Target, a bacterial SAM-dependent methyltransferase: MKRPEFLVDFSEAVAATPREGLPDSPSFQRNHRPILDVLNPWLAGRAGDVVEIGSGTGQHLVAFAEALPGLTWWPSDPSAEHVAIIARRRSAGAPVNVMPPVLLDAAGDDWQFGTGGRPPAAGLAAMLCINVLHIAPWPVTGGLMRGASRHLAPDGCLFVYGPFKRDGVHTSPGNAAFDESLRARNPDWGVRDVAEVEAEANRAGLQLAETRSMPANNLTLVFQARA

Starting nanobody, numbered sequentially along the chain: QVQLVESGGGLVQAGGSLRLSCAASGFTLSDFLMNWFRRAPGKEREFVAAIGPKSGSTFYTDSVQGRFTISRDHAKNTVSLQMNSLRPEDTAVYYCAALGFRGIFMYLYWGQGTRVTVSA

The predicted pose of the binder on its target:
Amino acid sequence: MKRPEFLVDFSEAVAATPREGLPDSPSFQRNHRPILDVLNPWLAGRAGDVVEIGSGTGQHLVAFAEALPGLTWWPSDPSAEHVAIIARRRSAGAPVNVMPPVLLDAAGDDWQFGTGGRPPAAGLAAMLCINVLHIAPWPVTGGLMRGASRHLAPDGCLFVYGPFKRDGVHTSPGNAAFDESLRARNPDWGVRDVAEVEAEANRAGLQLAETRSMPANNLTLVFQARA
Amino acid sequence: QVQLVESGGGLVQAGGSLRLSCAASGFTLSDFLMNWFRRAPGKEREFVAAIGPKSGSTFYTDSVQGRFTISRDHAKNTVSLQMNSLRPEDTAVYYCAALGFRGIFMYLYWGQGTRVTVSA
Repeated sequence: MKRPEFLVDFSEAVAATPREGLPDSPSFQRNHRPILDVLNPWLAGRAGDVVEIGSGTGQHLVAFAEALPGLTWWPSDPSAEHVAIIARRRSAGAPVNVMPPVLLDAAGDDWQFGTGGRPPAAGLAAMLCINVLHIAPWPVTGGLMRGASRHLAPDGCLFVYGPFKRDGVHTSPGNAAFDESLRARNPDWGVRDVAEVEAEANRAGLQLAETRSMPANNLTLVFQARA
Repeated sequence: QVQLVESGGGLVQAGGSLRLSCAASGFTLSDFLMNWFRRAPGKEREFVAAIGPKSGSTFYTDSVQGRFTISRDHAKNTVSLQMNSLRPEDTAVYYCAALGFRGIFMYLYWGQGTRVTVSA
């Protein structure tokens, strides 16, 4: 499986100046607050476990764990290199509610939740998937939806953030250009269509409850179990 | 050391034309999605045009479609923006930007910008 990439810097190219070798994602500073604003109405004051699919450098998860300390946060990523980065970030002073990172390929049918060192098998308060679906092969979308259906609490939510097409049309020409660059890097990558993602969710027993517009022509899609 | 240097900005009358150029050093343009962005006074930076790394496919924001043309010269390692039928609302600082990949990371490099002023 090819490794996903999670860093986009819209201001300037910056050589990482990591404290103790931790990668820094300048785009994190721009998008974590708007994402947190979407999460708060659903998660503020709530207890339980949250799993992030494709945590990358772990910067989003750590920030959310600080803002929502009543929840237990599980980072995960399909890349052993990313898992190592997240483990180092955790050791370097992450909040106590950040669990050790989990090596996880969401496309698989068995995430081994409920075993030692991994998230609970059921009853998750939420799952998050930030900037993953467009830099991963398509089967990750279906696997994500099936995994969310298996592991979320009945009132739990799956949050999916990133650029999307709507009805086969890009929401901006910048996203169209980005899509072209993704496909040039890996033909299995690309900006996904909301309707196609929703169809996978529906097959897994989830429904799209909300679509929120985000800065920089991104969306957050909120999925819940079917009523 | 990656560097992008824009040139060709200036003052032009409405209806006129300008050609912006962006010279790259420290990397080969053919591996990057090359972009032009602009920032008008008091506004946020906005996407203008892009040219794909391999295919040479071009992309434009709606307000410049049919008036602006992005092109790339591999031999000179430059990207250009031909701006025709200029309007006062095209007044902005124009930035060249390169989006590329290194390993598992994506990078966006910026130039310093070149000012375009379109007088009525």

All structures and binding effects here are computed estimates that await experimental confirmation.

## Trial 1: F59L/L99I

In the binder, CDR2 Phe59 rested on the target's helical Ala176, Ala177 and Glu180, and CDR3 Leu99 on target Phe178. For this binder, F59L/L99I was predicted to hinder binding severely, so the start remained the working design. No reliable complex emerged; either the lost ring or the altered branching may have spoiled the fit.

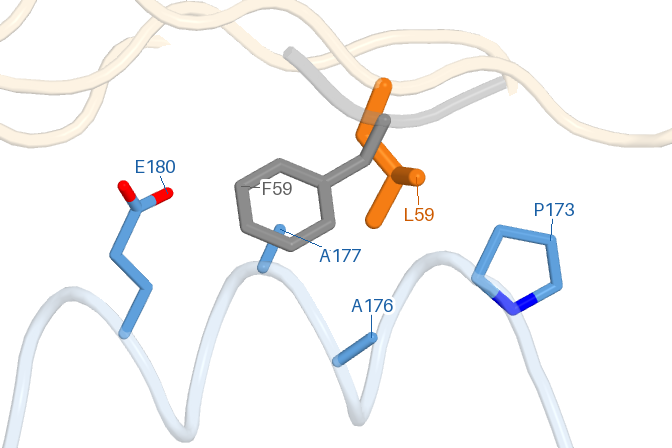
F59L, with the old side chain gray, the new one orange, and target Pro173, Ala176, Ala177 and Glu180 blue. These views use one predicted model apiece and draw its polar contacts as dashes; only those that persist from model to model count as bonds in the text.

## Trial 2: F59R/F105I

These swaps put a charge at binder Phe59, beside that helix, and shrank CDR3 Phe105, which touched target Pro23. The variant's predicted affinity, set against the working design, came out far behind. It could not be placed confidently, perhaps because arginine suited the alanine patch poorly.

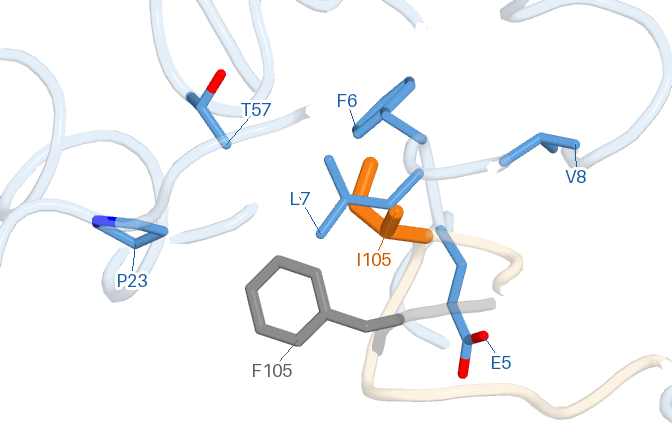
F105I, overlaid on the earlier design's pose, near target Leu7, Val8, Pro23 and Thr57.

## Trial 3: L33V/M106W

Binder Leu33, in CDR1, met target Ala177 and Ser181, while CDR3 Met106 met target Val8 and Phe178. With L33V/M106W, modelled binding worsened sharply. The geometry was uncertain, but valine may have been too short or tryptophan too bulky.

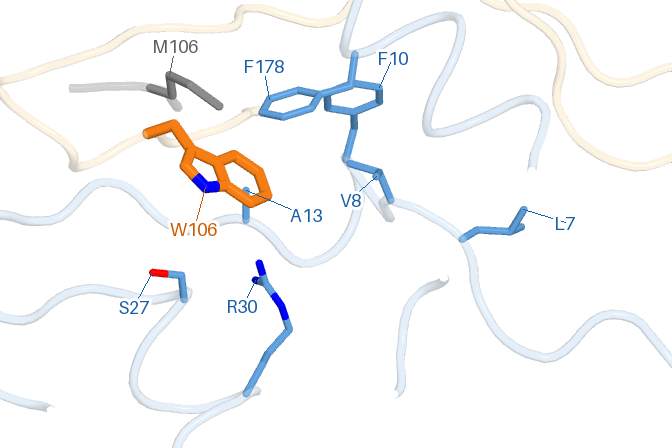
M106W among target Leu7, Val8, Phe10 and Phe178.

## Trial 4: S57R/R102G

Binder Ser57, in CDR2, grazed target Glu180, and CDR3 Arg102 had no lasting partner. S57R/R102G helped predicted binding, and this variant became the working design. Arg57 still only grazed Glu180, and Gly102 stayed unengaged. The binder shifted, bringing its Tyr107 onto target Phe6 and its Leu108 off target Phe10. Contacts at the swapped positions did not explain the gain.

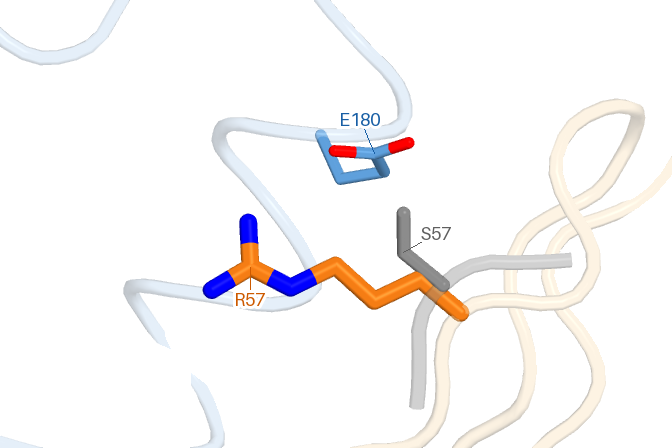
S57R beside target Glu180.

## Trial 5: G103E/F105N/M106Y

In the binder's CDR3, Gly103 brushed target Arg185, Phe105 brushed target Val8 and Asp9, and Met106 lay against target Leu7, Val8 and Phe178. The variant's computed affinity fell behind that of the working design.

In a shifted pose, Glu103 only skimmed Arg185 and Asn105 found no steady partner. Tyr106 hydrogen-bonded to target His134 and met Ile135 and Phe178, while the binder's Gly102 backbone bonded to Arg185. These bonds may not have repaid the loss of nonpolar surface.

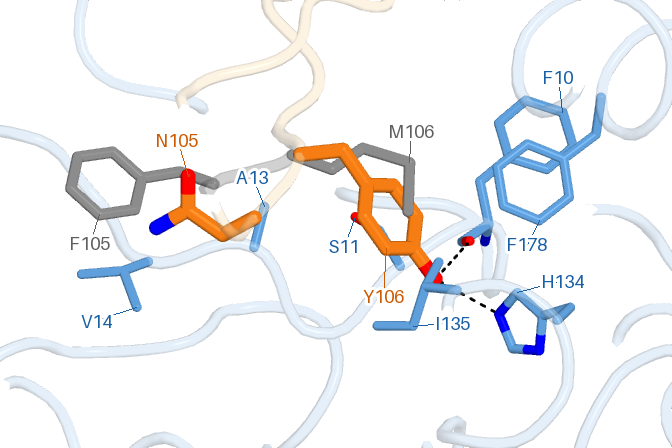
M106Y and F105N with target Phe10, His134, Ile135 and Phe178.

## Trial 6: F101S/L108N

Binder Phe101, in CDR3, nestled among target Ser181, Leu182, Arg185 and Trp189. Leu108, in the same loop, touched target Leu7 and shared a backbone hydrogen bond with target Glu5. Under F101S/L108N, predicted binding worsened greatly. No dependable pose resulted, plausibly because small polar side chains could not replace the hydrophobic packing.

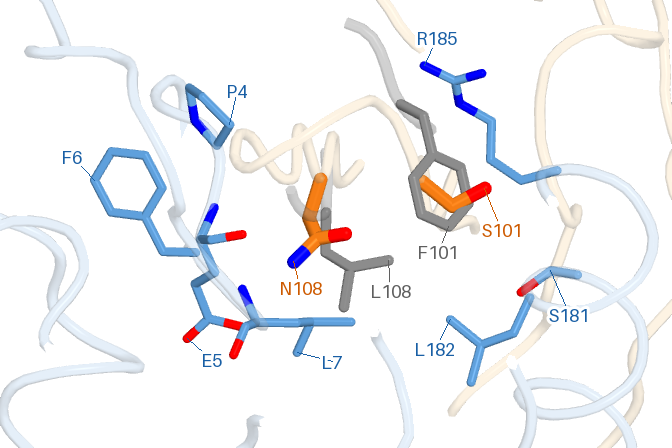
F101S/L108N, overlaid on the earlier design's pose, with target Glu5, Leu7, Leu182 and Arg185.

## Trial 7: L33M/F101H

Binder Leu33 sat on target Ala177 and Ser181, and binder Phe101 spanned the neighbouring patch around Trp189. L33M/F101H strongly hindered modelled binding. As the pose moved, Met33 added target Glu180 to its contacts, but His101 kept only Arg185. The smaller, more polar ring seemed the likelier cause, though it was not tested alone.

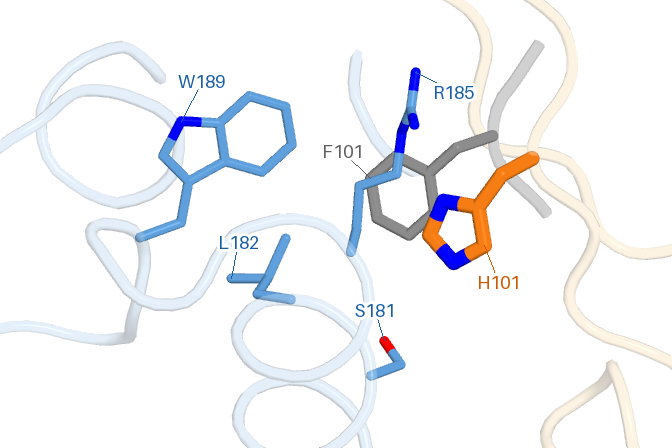
F101H with target Ser181, Leu182, Arg185 and Trp189.

## Trial 8: F59M/F105S/Y107Q

Three binder rings were replaced: Phe59 on the target's alanine patch, Phe105 loosely beside target Val8 and Asp9, and CDR3 Tyr107 on target Pro4 and Phe6. Predicted affinity trailed the working design by a wide margin. Lost aromatic surface was a plausible reason, but there was no trustworthy structure to check.

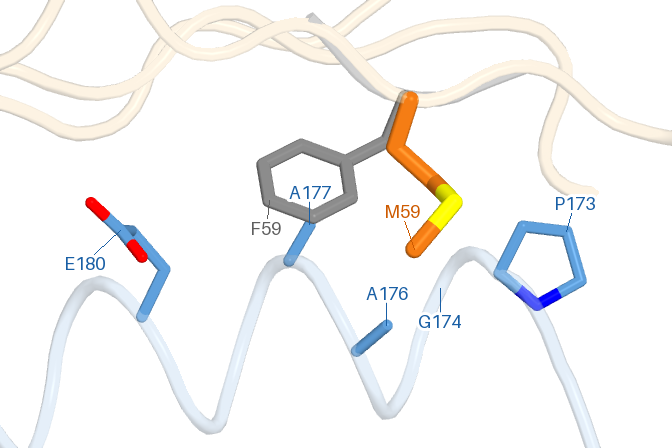
F59M, overlaid on the earlier design's pose, with target Ala176, Ala177 and Glu180.

## Trial 9: L33I/F105R

Binder Leu33 contacted target Ala177 and Ser181, whereas Phe105 scarcely reached target Val8 and Asp9. With L33I/F105R, computed binding became much worse. The placement was unresolved. Isoleucine, like valine, branches near the backbone and may have fitted poorly, although the new charge could equally have been responsible.

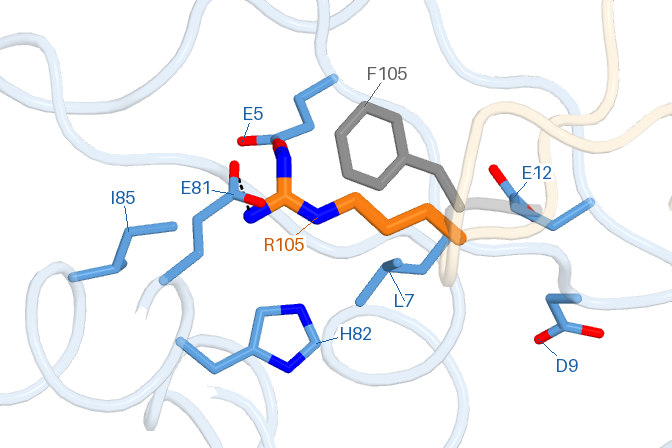
F105R near target Asp9, Glu12, Glu81 and His82.

## Trial 10: L33Y/F59H

Binder Leu33 and Phe59 both leaned on the target helix at Ala177. For this binder, L33Y/F59H was predicted to hinder binding heavily. No convincing arrangement was found; extra bulk at 33 or polarity at 59 may have disrupted close packing.

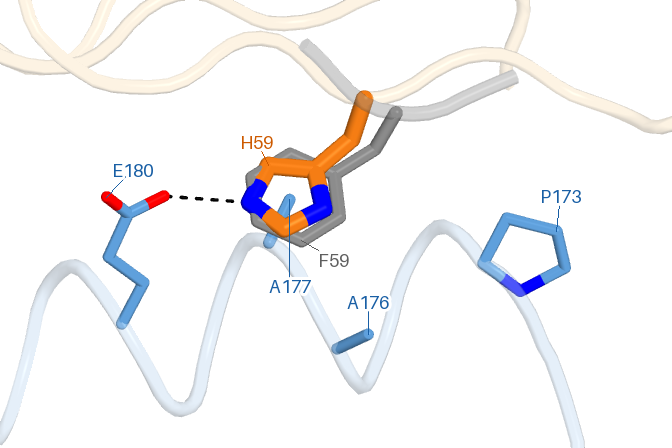
F59H facing target Pro173, Ala176, Ala177 and Glu180.

## Trial 11: F101E/F105H

Binder Phe101 covered target Ser181, Leu182, Arg185 and Trp189, while Phe105 lightly touched target Val8 and Asp9. The variant's expected affinity came out far below that of the working design. It had no settled pose, suggesting that a possible charge pair with Arg185 was no substitute for the hydrophobic rings.

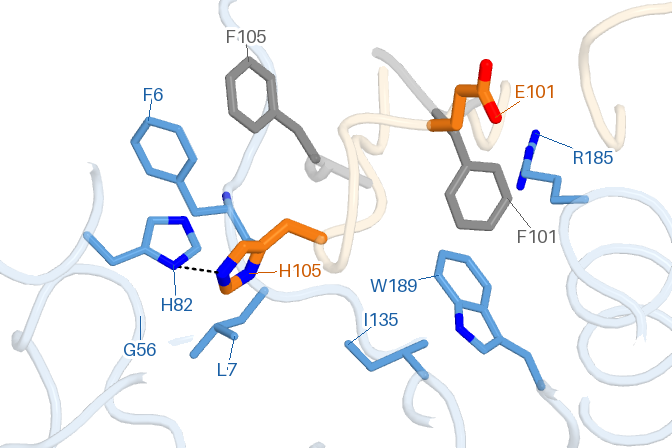
F105H and F101E with target His82, Ile135, Arg185 and Trp189.

## Trial 12: L99K/F105L

Binder Leu99 pressed against target Leu7 and Phe178, with Phe105 at the edge of target Val8 and Asp9. Following L99K/F105L, predicted binding worsened. Lys99 kept only Phe178, and Leu105 grazed target Thr57. A shift brought binder Arg57 onto target Glu180 and binder Phe101 onto target Ile135, but placing lysine in nonpolar surroundings may have cost more.

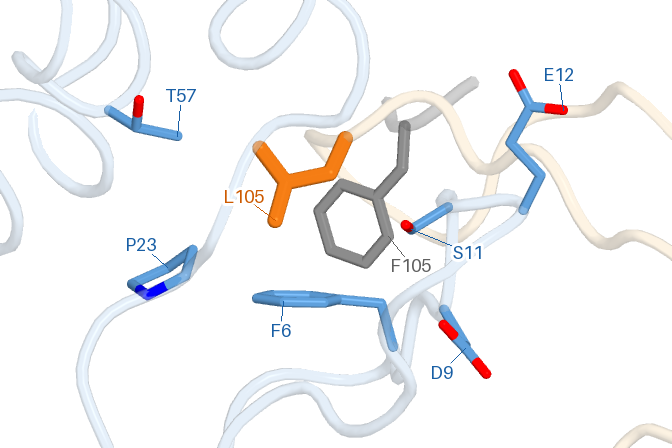
F105L near target Asp9, Pro23 and Thr57.

## Trial 13: L29V/L108E

Binder Leu29, in CDR1, made no persistent contact, while Leu108 met target Leu7 and the backbone of target Glu5. L29V/L108E helped modelled binding, and both swaps joined the working design.

Val29 stayed unengaged, but Glu108 reached target Pro26 and formed a salt bridge with target Arg30. The repositioned binder also paired its Arg57 with target Glu180, while its Tyr107 left target Phe6. Complementary charges probably contributed, though neither swap was isolated.

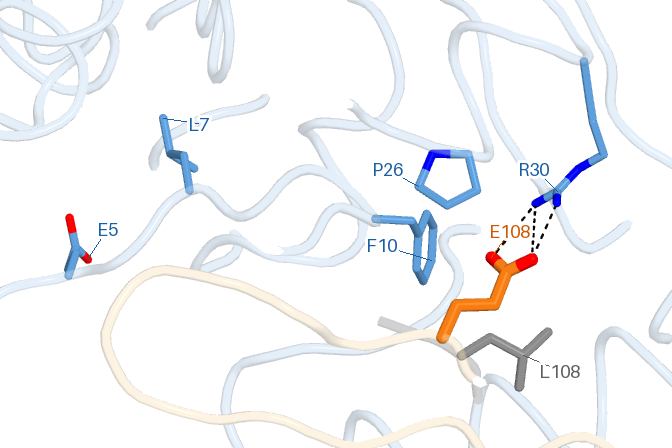
L108E with target Glu5, Leu7, Pro26 and Arg30.

## Trial 14: V29I/G52V/G102P

Binder Val29, Gly52 and Gly102, one in each CDR, all lacked steady partners. The variant's predicted affinity came out ahead of the working design, and the swaps were kept.

Val52 lay against target Ala177 and Glu180, while Ile29 and Pro102 remained without partners. In the shifted pose, binder Val2, Leu33 and Phe101 gained target Ala16, Phe178 and Ile135, respectively, and binder Ser55 lost its hydrogen bond to Glu180. Valine may have filled a gap and proline stiffened CDR3, but their effects were not separated.

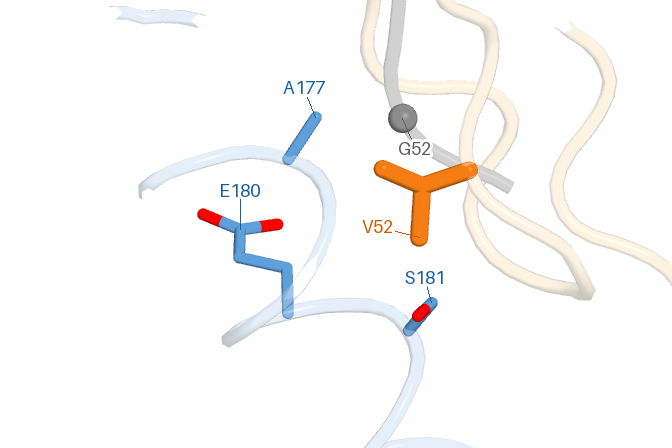
G52V beside target Ala177, Glu180 and Ser181.

## The final design and the target's preferences

The trial 14 variant, L29I/G52V/S57R/R102P/L108E relative to the start, ranked best overall. Its interface was confidently modelled, and it was predicted to bind far better than the starting nanobody.

Final sequence: QVQLVESGGGLVQAGGSLRLSCAASGFTISDFLMNWFRRAPGKEREFVAAIVPKSGRTFYTDSVQGRFTISRDHAKNTVSLQMNSLRPEDTAVYYCAALGFPGIFMYEYWGQGTRVTVSA

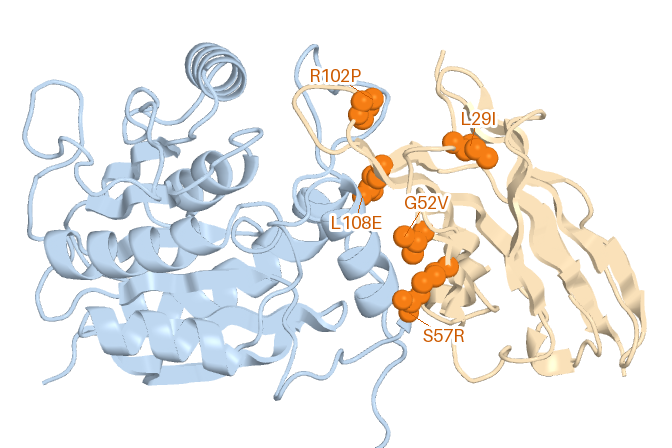
The whole final complex, with the target pale blue, the binder pale orange and side chains that differ from the start as orange spheres.

The predictions favored nonpolar cover for the target's Pro173 to Arg185 stretch, supplied by binder Leu33, Val52, Leu99 and Met106 and the rings of Phe47, Phe59 and Phe101. Binder Phe105, though loosely engaged earlier, finished in a pocket that included target Val14, Pro23, His82 and Ile85.

The favored designs also set binder Arg57 opposite target Glu180 and carried glutamate at 108. In the final model, Glu108 touched target Phe10, Ala13 and Pro26 and bonded backbone to backbone with Val14, so its earlier salt bridge may not have been essential.

The predictions argued against smaller or polar replacements for binder Phe59, Phe101 and Phe105, reshaping Leu33 or Leu99, and aromatic bulk at 106. These swaps all came in combinations, so each individual caution remains an inference.